Student: What is the target, and where does the binder sit on it?

Tutor: It is a DUF427 domain-containing protein, possibly just one domain of it. The site is made mostly of loops, and the binder is a three-helix minibinder.

Student: Here is the target sequence: MAKAMWNGQTVAESESFETVEGNIYFPEESVKREFLRPSSTSSSCPWKGQARYFTLLVDGQENPDAAWYYPDPKPAARSVKHHIAFWRGVEVSK

And here is the starting binder: SEEQRQLVRETIPYWRRQGARAGLAGDPRVEAVGADVRREAAAATTDEEFYAIFPRAGSQISILVERARQ

In silico complex, binder last:
């Protein structure tokens, strides 16, 4: 069971998840979308593809770009398609 | 394939840049990851074998970067 928590709230929880480079990727349907806000930030990895980001907003507190995903991952990272990962102080356990 | 060769050529400098941002410019452990990737890519006989190289090597880079930040 993987769980992501921030600012006292569970933002994602799933029995099913992917692990890539030590990061837990949650199925997108397991993430509480009410805590996600759009971000214009993107980044690029040659073997994963282009990453997009969300800002977490939980109980009035923002964590900019604290979630990321790959909408169109390259072949070496196909397993993370439709998954969301967290960083920047989000507590992730499995 | 040409796409696969290009991927190796692009990813090794990418990992060097990730290392440099963490204070590991020229670090022999980062260079060793790149050398291993070149060797493994040359030896790979299936697409599955080839693509598995990248998350494995990426994990090694991530560990080095994480430890350098501490």
């Amino acid at each position: 069971m993987a769980k992501a928590m921030w600012n006292g709230q569970t933002v994602a929880e799933s029995e099913s998840f992917e692990t890539v480079e030590g990061n837990i990727y949650f199925p997108e349907e397991s993430v509480k979308r009410e805590f996600l806000r759009p971000s214009s930030t993107s980044s690029s990895c040659p073997w994963k593809g282009q990453a997009r980001y969300f800002t977490l907003l939980v109980d009035g507190q923002e964590n900019p770009d604290a979630a990321w995903y790959y909408p169109d991952p390259k072949p070496a990272a196909r397993s993370v398609k439709h998954h969301i990962a967290f960083w920047r102080g989000v507590e992730v356990s499995k | 394939s040409e796409e696969q060769r290009q991927l190796v050529r692009e990813t090794i400098p990418y990992w060097r840049r990730q290392g440099a941002r963490a204070g590991l410019a020229g670090d022999p452990r980062v260079e060793a990851v790149g050398a291993d990737v070149r060797r493994e890519a040359a030896a790979a006989t299936t697409d599955e074998e080839f693509y598995a190289i990248f998350p494995r090597a990426g994990s090694q880079i991530s560990i080095l970067v994480e430890r350098a930040r501490q």

How do they meet?

Tutor: On the binder's first helix, Leu7 rests against the target's Pro46 and Trp47, and Tyr14 against Cys45 and Pro46. On its third helix, Tyr51 meets the target's Pro75 and Ala76, Phe54 meets Trp47 and Ala76, and Pro55 meets Trp47. Every structure and outcome here is computed, and none is a laboratory measurement.

Student: Should I prioritize glutamate in place of the binder's Arg38?

Tutor: No, predicted binding falls. Neither residue makes a lasting target contact from this spot on the second helix, so contacts don't explain the loss.

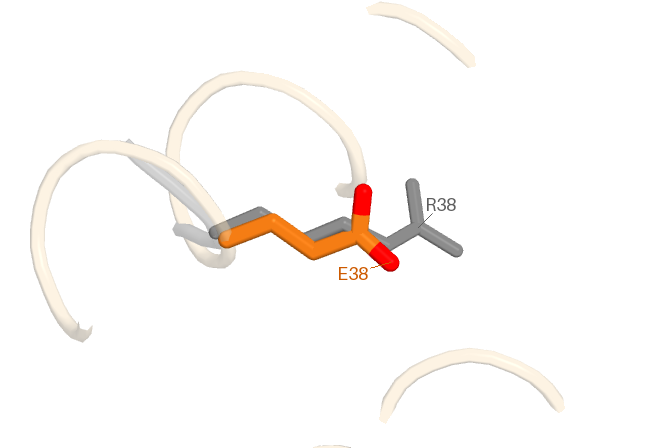
Glutamate in place of Arg38, with the old side chain gray and the new one orange; target residues, blue in these close-ups, are too distant to appear. The close-ups each come from a single predicted structure, whose polar contacts are dashed; only those that persist from model to model count as bonds in the text.

Student: I claim that glutamate in place of Tyr14 makes a better binder. Do you agree?

Tutor: I disagree; it is predicted to bind far worse. Glutamate keeps the target's Pro46 but loses Cys45, though the binder's Ser62 gains contact with the target's Glu21. A charged side chain probably covers this nonpolar patch poorly compared with a ring.

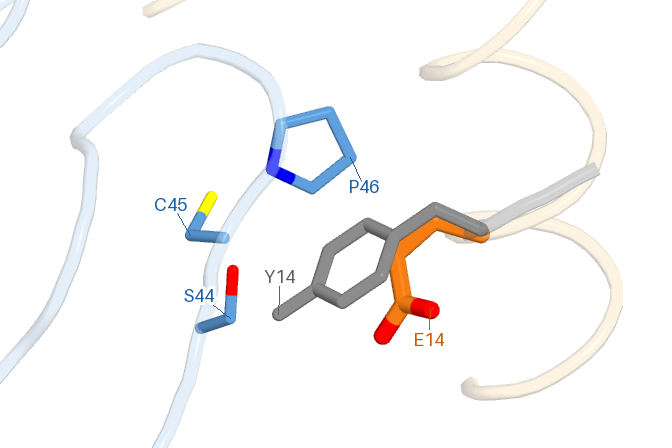
Glutamate in place of Tyr14, beside the target's Ser44, Cys45 and Pro46.

Student: What would you expect from methionine in place of Phe54?

Tutor: Much weaker binding is predicted. Phenylalanine lies against the target's Trp47 and Ala76, whereas the methionine variant has no reliably modelled position on the target. A flexible chain may be a poor substitute for a rigid, flat ring.

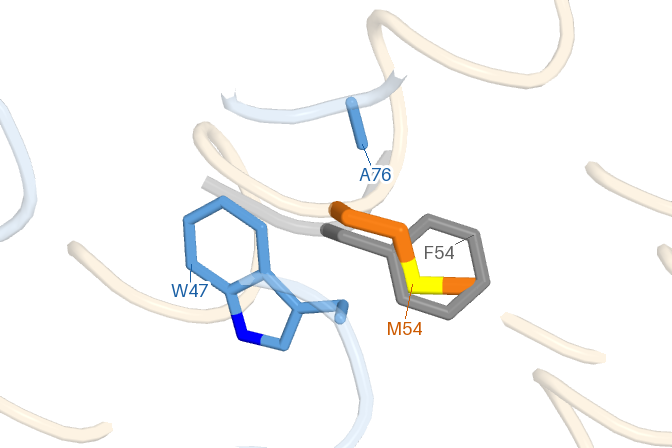
Methionine in place of Phe54, with the target's Trp47 and Ala76.

Student: Is the variant with tyrosine in place of Phe54 worse than the working design?

Tutor: Yes, far worse in the prediction. It still meets the target's Trp47 and Ala76, so the contacts don't show why. Perhaps the added hydroxyl is crowded, or buried without a partner.

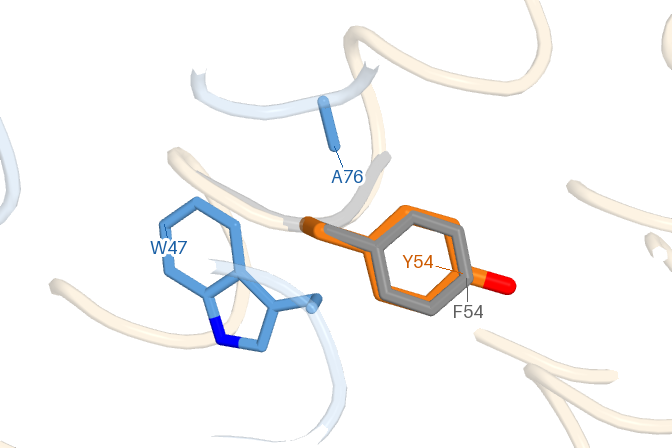
Tyrosine in place of Phe54, with the target's Trp47 and Ala76.

Student: With leucine in place of Tyr51, would the binder hold on more firmly?

Tutor: Yes, the model suggests a firmer hold. Both residues touch the target's Pro75 and Ala76, but the smaller, wholly nonpolar leucine may fit those compact side chains better. Leu51 enters the working design.

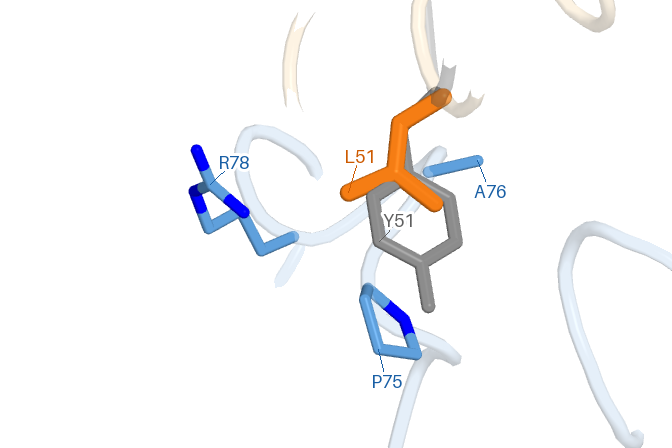
Leucine in place of Tyr51, near the target's Pro75, Ala76 and Arg78.

Student: Is weaker binding expected with serine in place of Asp36 and threonine in place of Ser59?

Tutor: No, better binding is expected, and both changes are kept. Position 36, on the second helix, has no persistent target contact either way. Position 59, on the third, only grazes the target's Glu21 before and after. The contacts offer no explanation, and neither change can be credited alone.

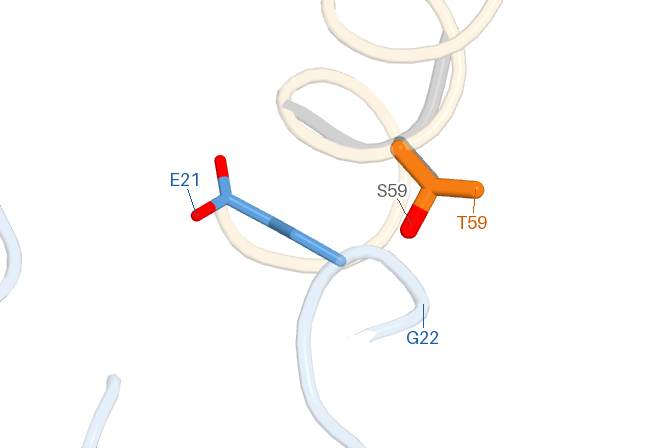
Threonine in place of Ser59, near the target's Glu21 and Gly22.

Student: Is tyrosine in place of Leu51 worth prioritizing now?

Tutor: No, computed binding drops. The target's Pro75 and Ala76 remain the partners, which again suggests that fit matters here. Leucine stays.

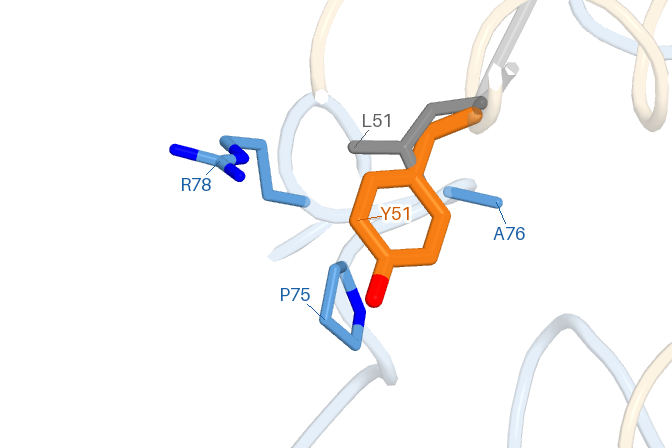
Tyrosine in place of Leu51, near the target's Pro75, Ala76 and Arg78.

Student: Suppose I say that isoleucine in place of Leu7, with histidine in place of Thr59, beats the working design.

Tutor: I disagree; they are predicted to be about equal. Isoleucine keeps the target's Trp47 but loses Pro46, while histidine presses against Glu21, which threonine only brushes. A loss and a gain may cancel, or both may be minor. Neither change is kept.

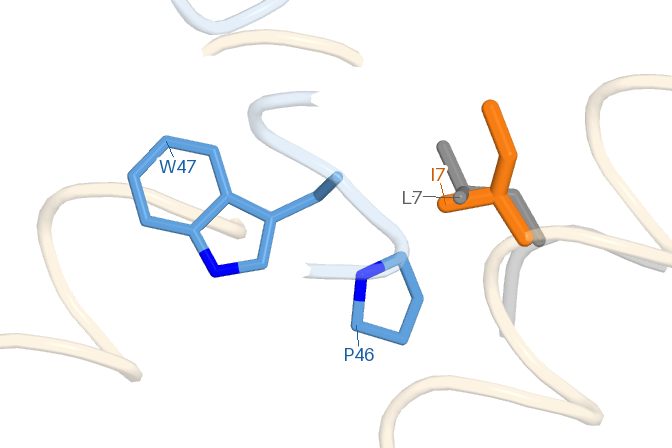
Isoleucine in place of Leu7, beside the target's Pro46 and Trp47.

Student: What should I expect from valine in place of Ser62?

Tutor: Stronger binding is predicted. Serine on the third helix hardly reaches the target's Glu21, while valine settles against it. Glutamate has a nonpolar stem below its charged tip, which valine may cover. Val62 joins the working design.

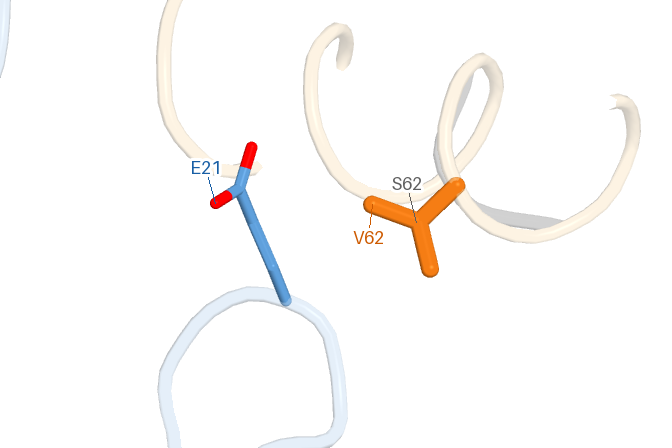
Valine in place of Ser62, beside the target's Glu21.

Student: Is a variant with aspartate in place of Glu48 and serine in place of Gly58 worse at binding?

Tutor: No, the predictions are comparable. Both sit on the third helix. Asp48 forms a salt bridge with the target's Arg78, where glutamate has no stable contact. Glycine only skims the target's Glu21, whereas Ser58 hydrogen-bonds to it and lies against both it and Trp47. The binder's Thr11 also gains contact with Pro46. The new polar bonds may merely repay the cost of displacing water, and neither change is adopted.

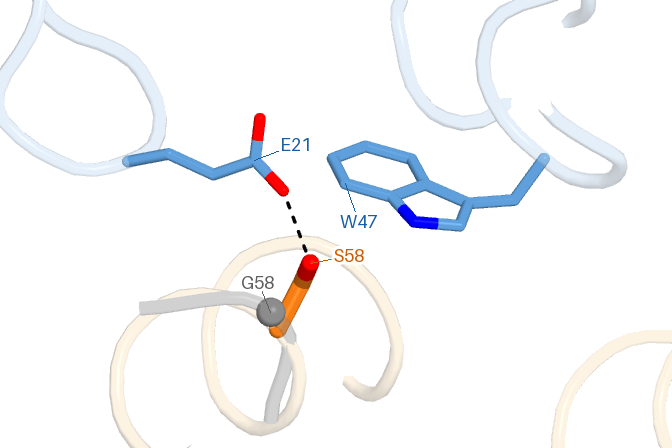
Serine in place of Gly58, with the target's Glu21 and Trp47.

Student: Would valine in place of Tyr14 tighten the binder's grip?

Tutor: No, the modelled grip is much looser. Like glutamate, valine keeps the target's Pro46 and loses Cys45, and a new contact from the binder's Glu10 to Pro46 doesn't compensate. Being nonpolar seems insufficient without the ring's breadth and reach.

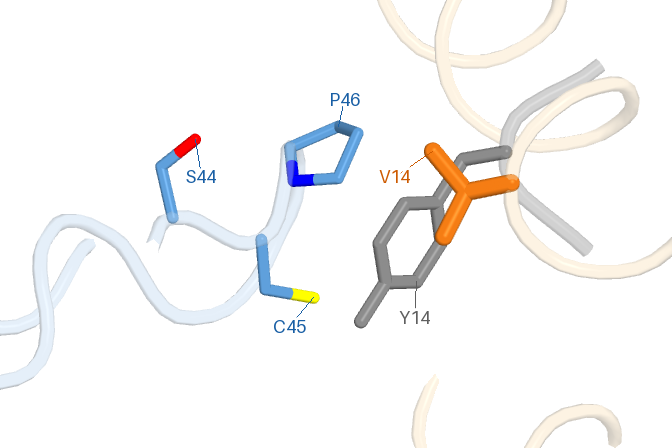
Valine in place of Tyr14, beside the target's Ser44, Cys45 and Pro46.

Student: Should one anticipate poorer binding with tyrosine in place of Leu51 and serine in place of Gly58?

Tutor: No, comparable binding is anticipated. Tyr51 keeps the target's Pro75 and Ala76. Ser58, unlike glycine, nestles against the target's Glu21 and Trp47 and hydrogen-bonds to both, and the binder's Thr11 again meets Pro46. Serine may offset tyrosine's earlier cost, though it brings no clear gain alongside Asp48. The working design stands.

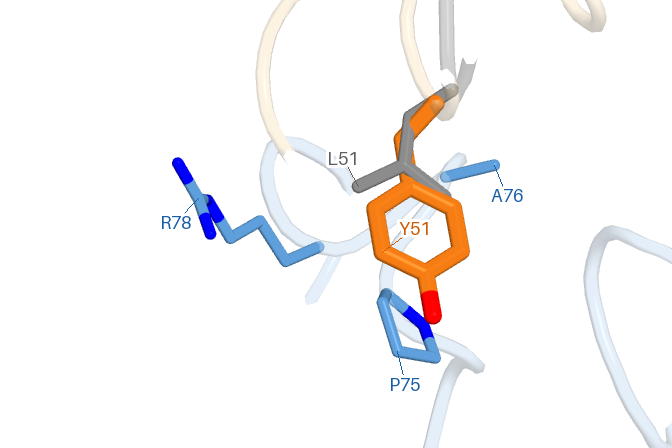
Tyrosine in place of Leu51, near the target's Pro75, Ala76 and Arg78.

Student: Should I prioritize aspartate in place of Glu48 on its own?

Tutor: There is no particular reason to; predicted binding is about unchanged. The salt bridge to the target's Arg78 reappears, but charge pairs exposed to water often contribute little, which may apply here. Glu48 stays.

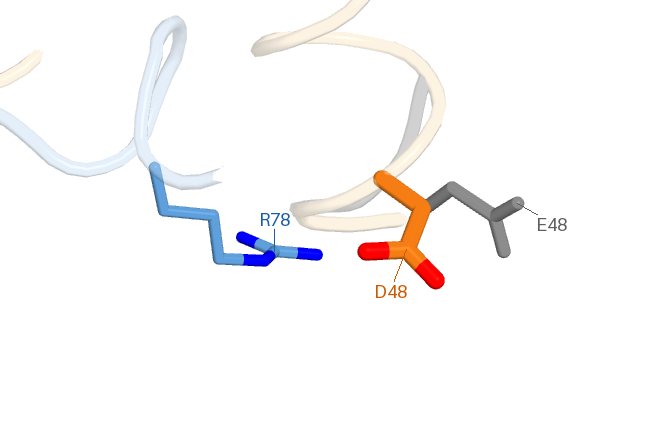
Aspartate in place of Glu48, with the target's Arg78.

Student: Agree or disagree: arginine in place of Gln18, with tyrosine in place of Leu51, makes a better binder?

Tutor: Disagree; it is modelled to bind worse. On the first helix, Gln18 has no regular target contact, and arginine only just reaches the target's Glu21. Tyr51 meets Pro75 and Ala76 as leucine does. Tyrosine's earlier cost could account for the decline, leaving arginine's effect unknown.

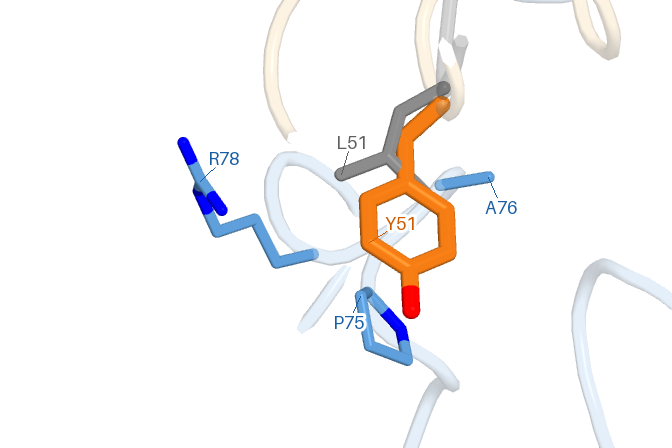
Tyrosine in place of Leu51, near the target's Pro75, Ala76 and Arg78.

Student: What do you expect with glutamate in place of Val62?

Tutor: Weaker binding is the predicted result. Valine's close contact with the target's Glu21 dwindles to a light touch, and the two negative charges probably repel.

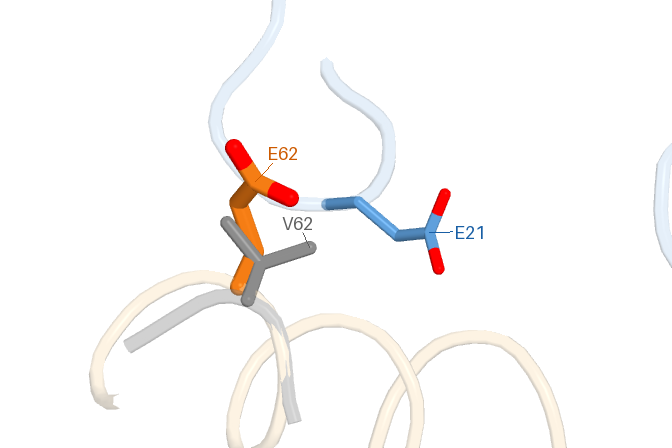
Glutamate in place of Val62, beside the target's Glu21.

Student: Does isoleucine in place of Thr11 bind worse than the working design?

Tutor: Yes, it is predicted to be far worse. Threonine on the first helix lightly touches the target's Pro46 and Trp47, and isoleucine presses on both, so lost contact isn't the explanation. The extra bulk may stop neighboring binder residues from seating properly.

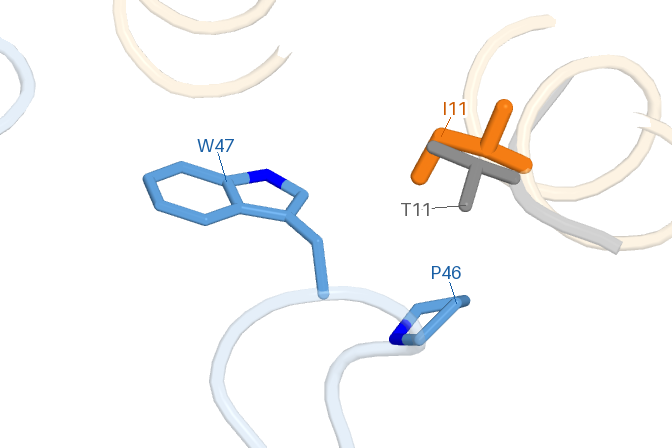
Isoleucine in place of Thr11, beside the target's Pro46 and Trp47.

Student: Would phenylalanine in place of Tyr14 hold the target more firmly?

Tutor: No, about as firmly, by the prediction. It retains both the target's Cys45 and Pro46, suggesting that the ring does the work and the hydroxyl is dispensable. Tyr14 stays.

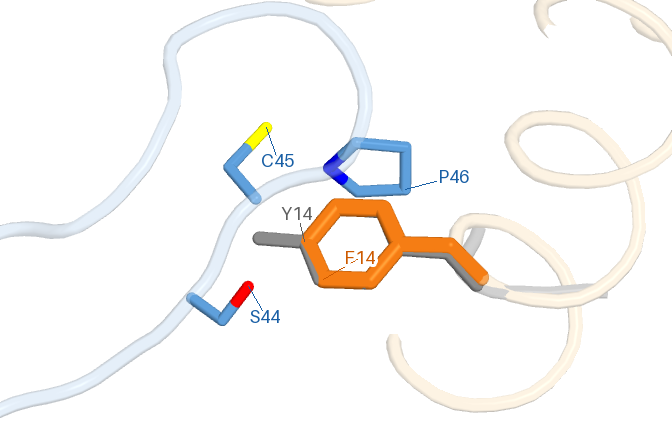
Phenylalanine in place of Tyr14, beside the target's Ser44, Cys45 and Pro46.

Student: Which design is best overall?

Tutor: The one carrying Ser36, Leu51, Thr59 and Val62. It is predicted to bind far better than the start, with a confidently modelled interface. Its sequence is: SEEQRQLVRETIPYWRRQGARAGLAGDPRVEAVGASVRREAAAATTDEEFLAIFPRAGTQIVILVERARQ

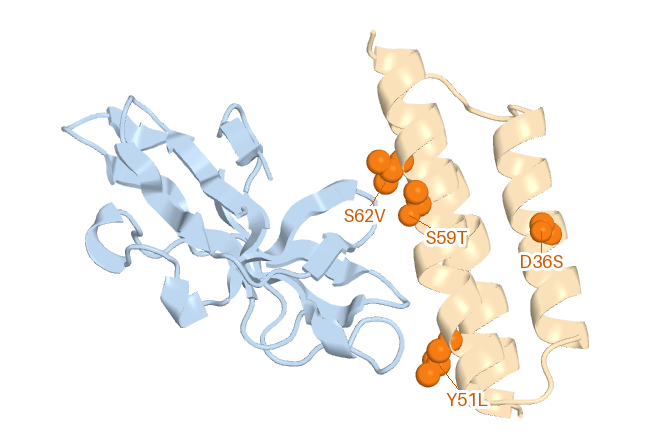
The whole final complex, with the target pale blue, the binder pale orange and the side chains that differ from the start as orange spheres.

Student: So what does this target want from a binder?

Tutor: The predictions favor well-fitted nonpolar contact. The binder's Leu7 covers the target's Pro46 and Trp47, and Phe54 and Pro55 also rest on Trp47. Position 54 favors phenylalanine over methionine or tyrosine, and position 14 an aromatic ring spanning the target's Cys45 and Pro46. Leucine suits position 51, against the target's Pro75 and Ala76, and valine suits position 62, against Glu21.

On the binder, the predictions argue against extra bulk at position 11, a small or charged side chain at 14, and glutamate at 38 or 62. Added polar bonds to the target's Arg78 or Glu21 bring no clear net gain, so the computed results reward fit more than extra contacts.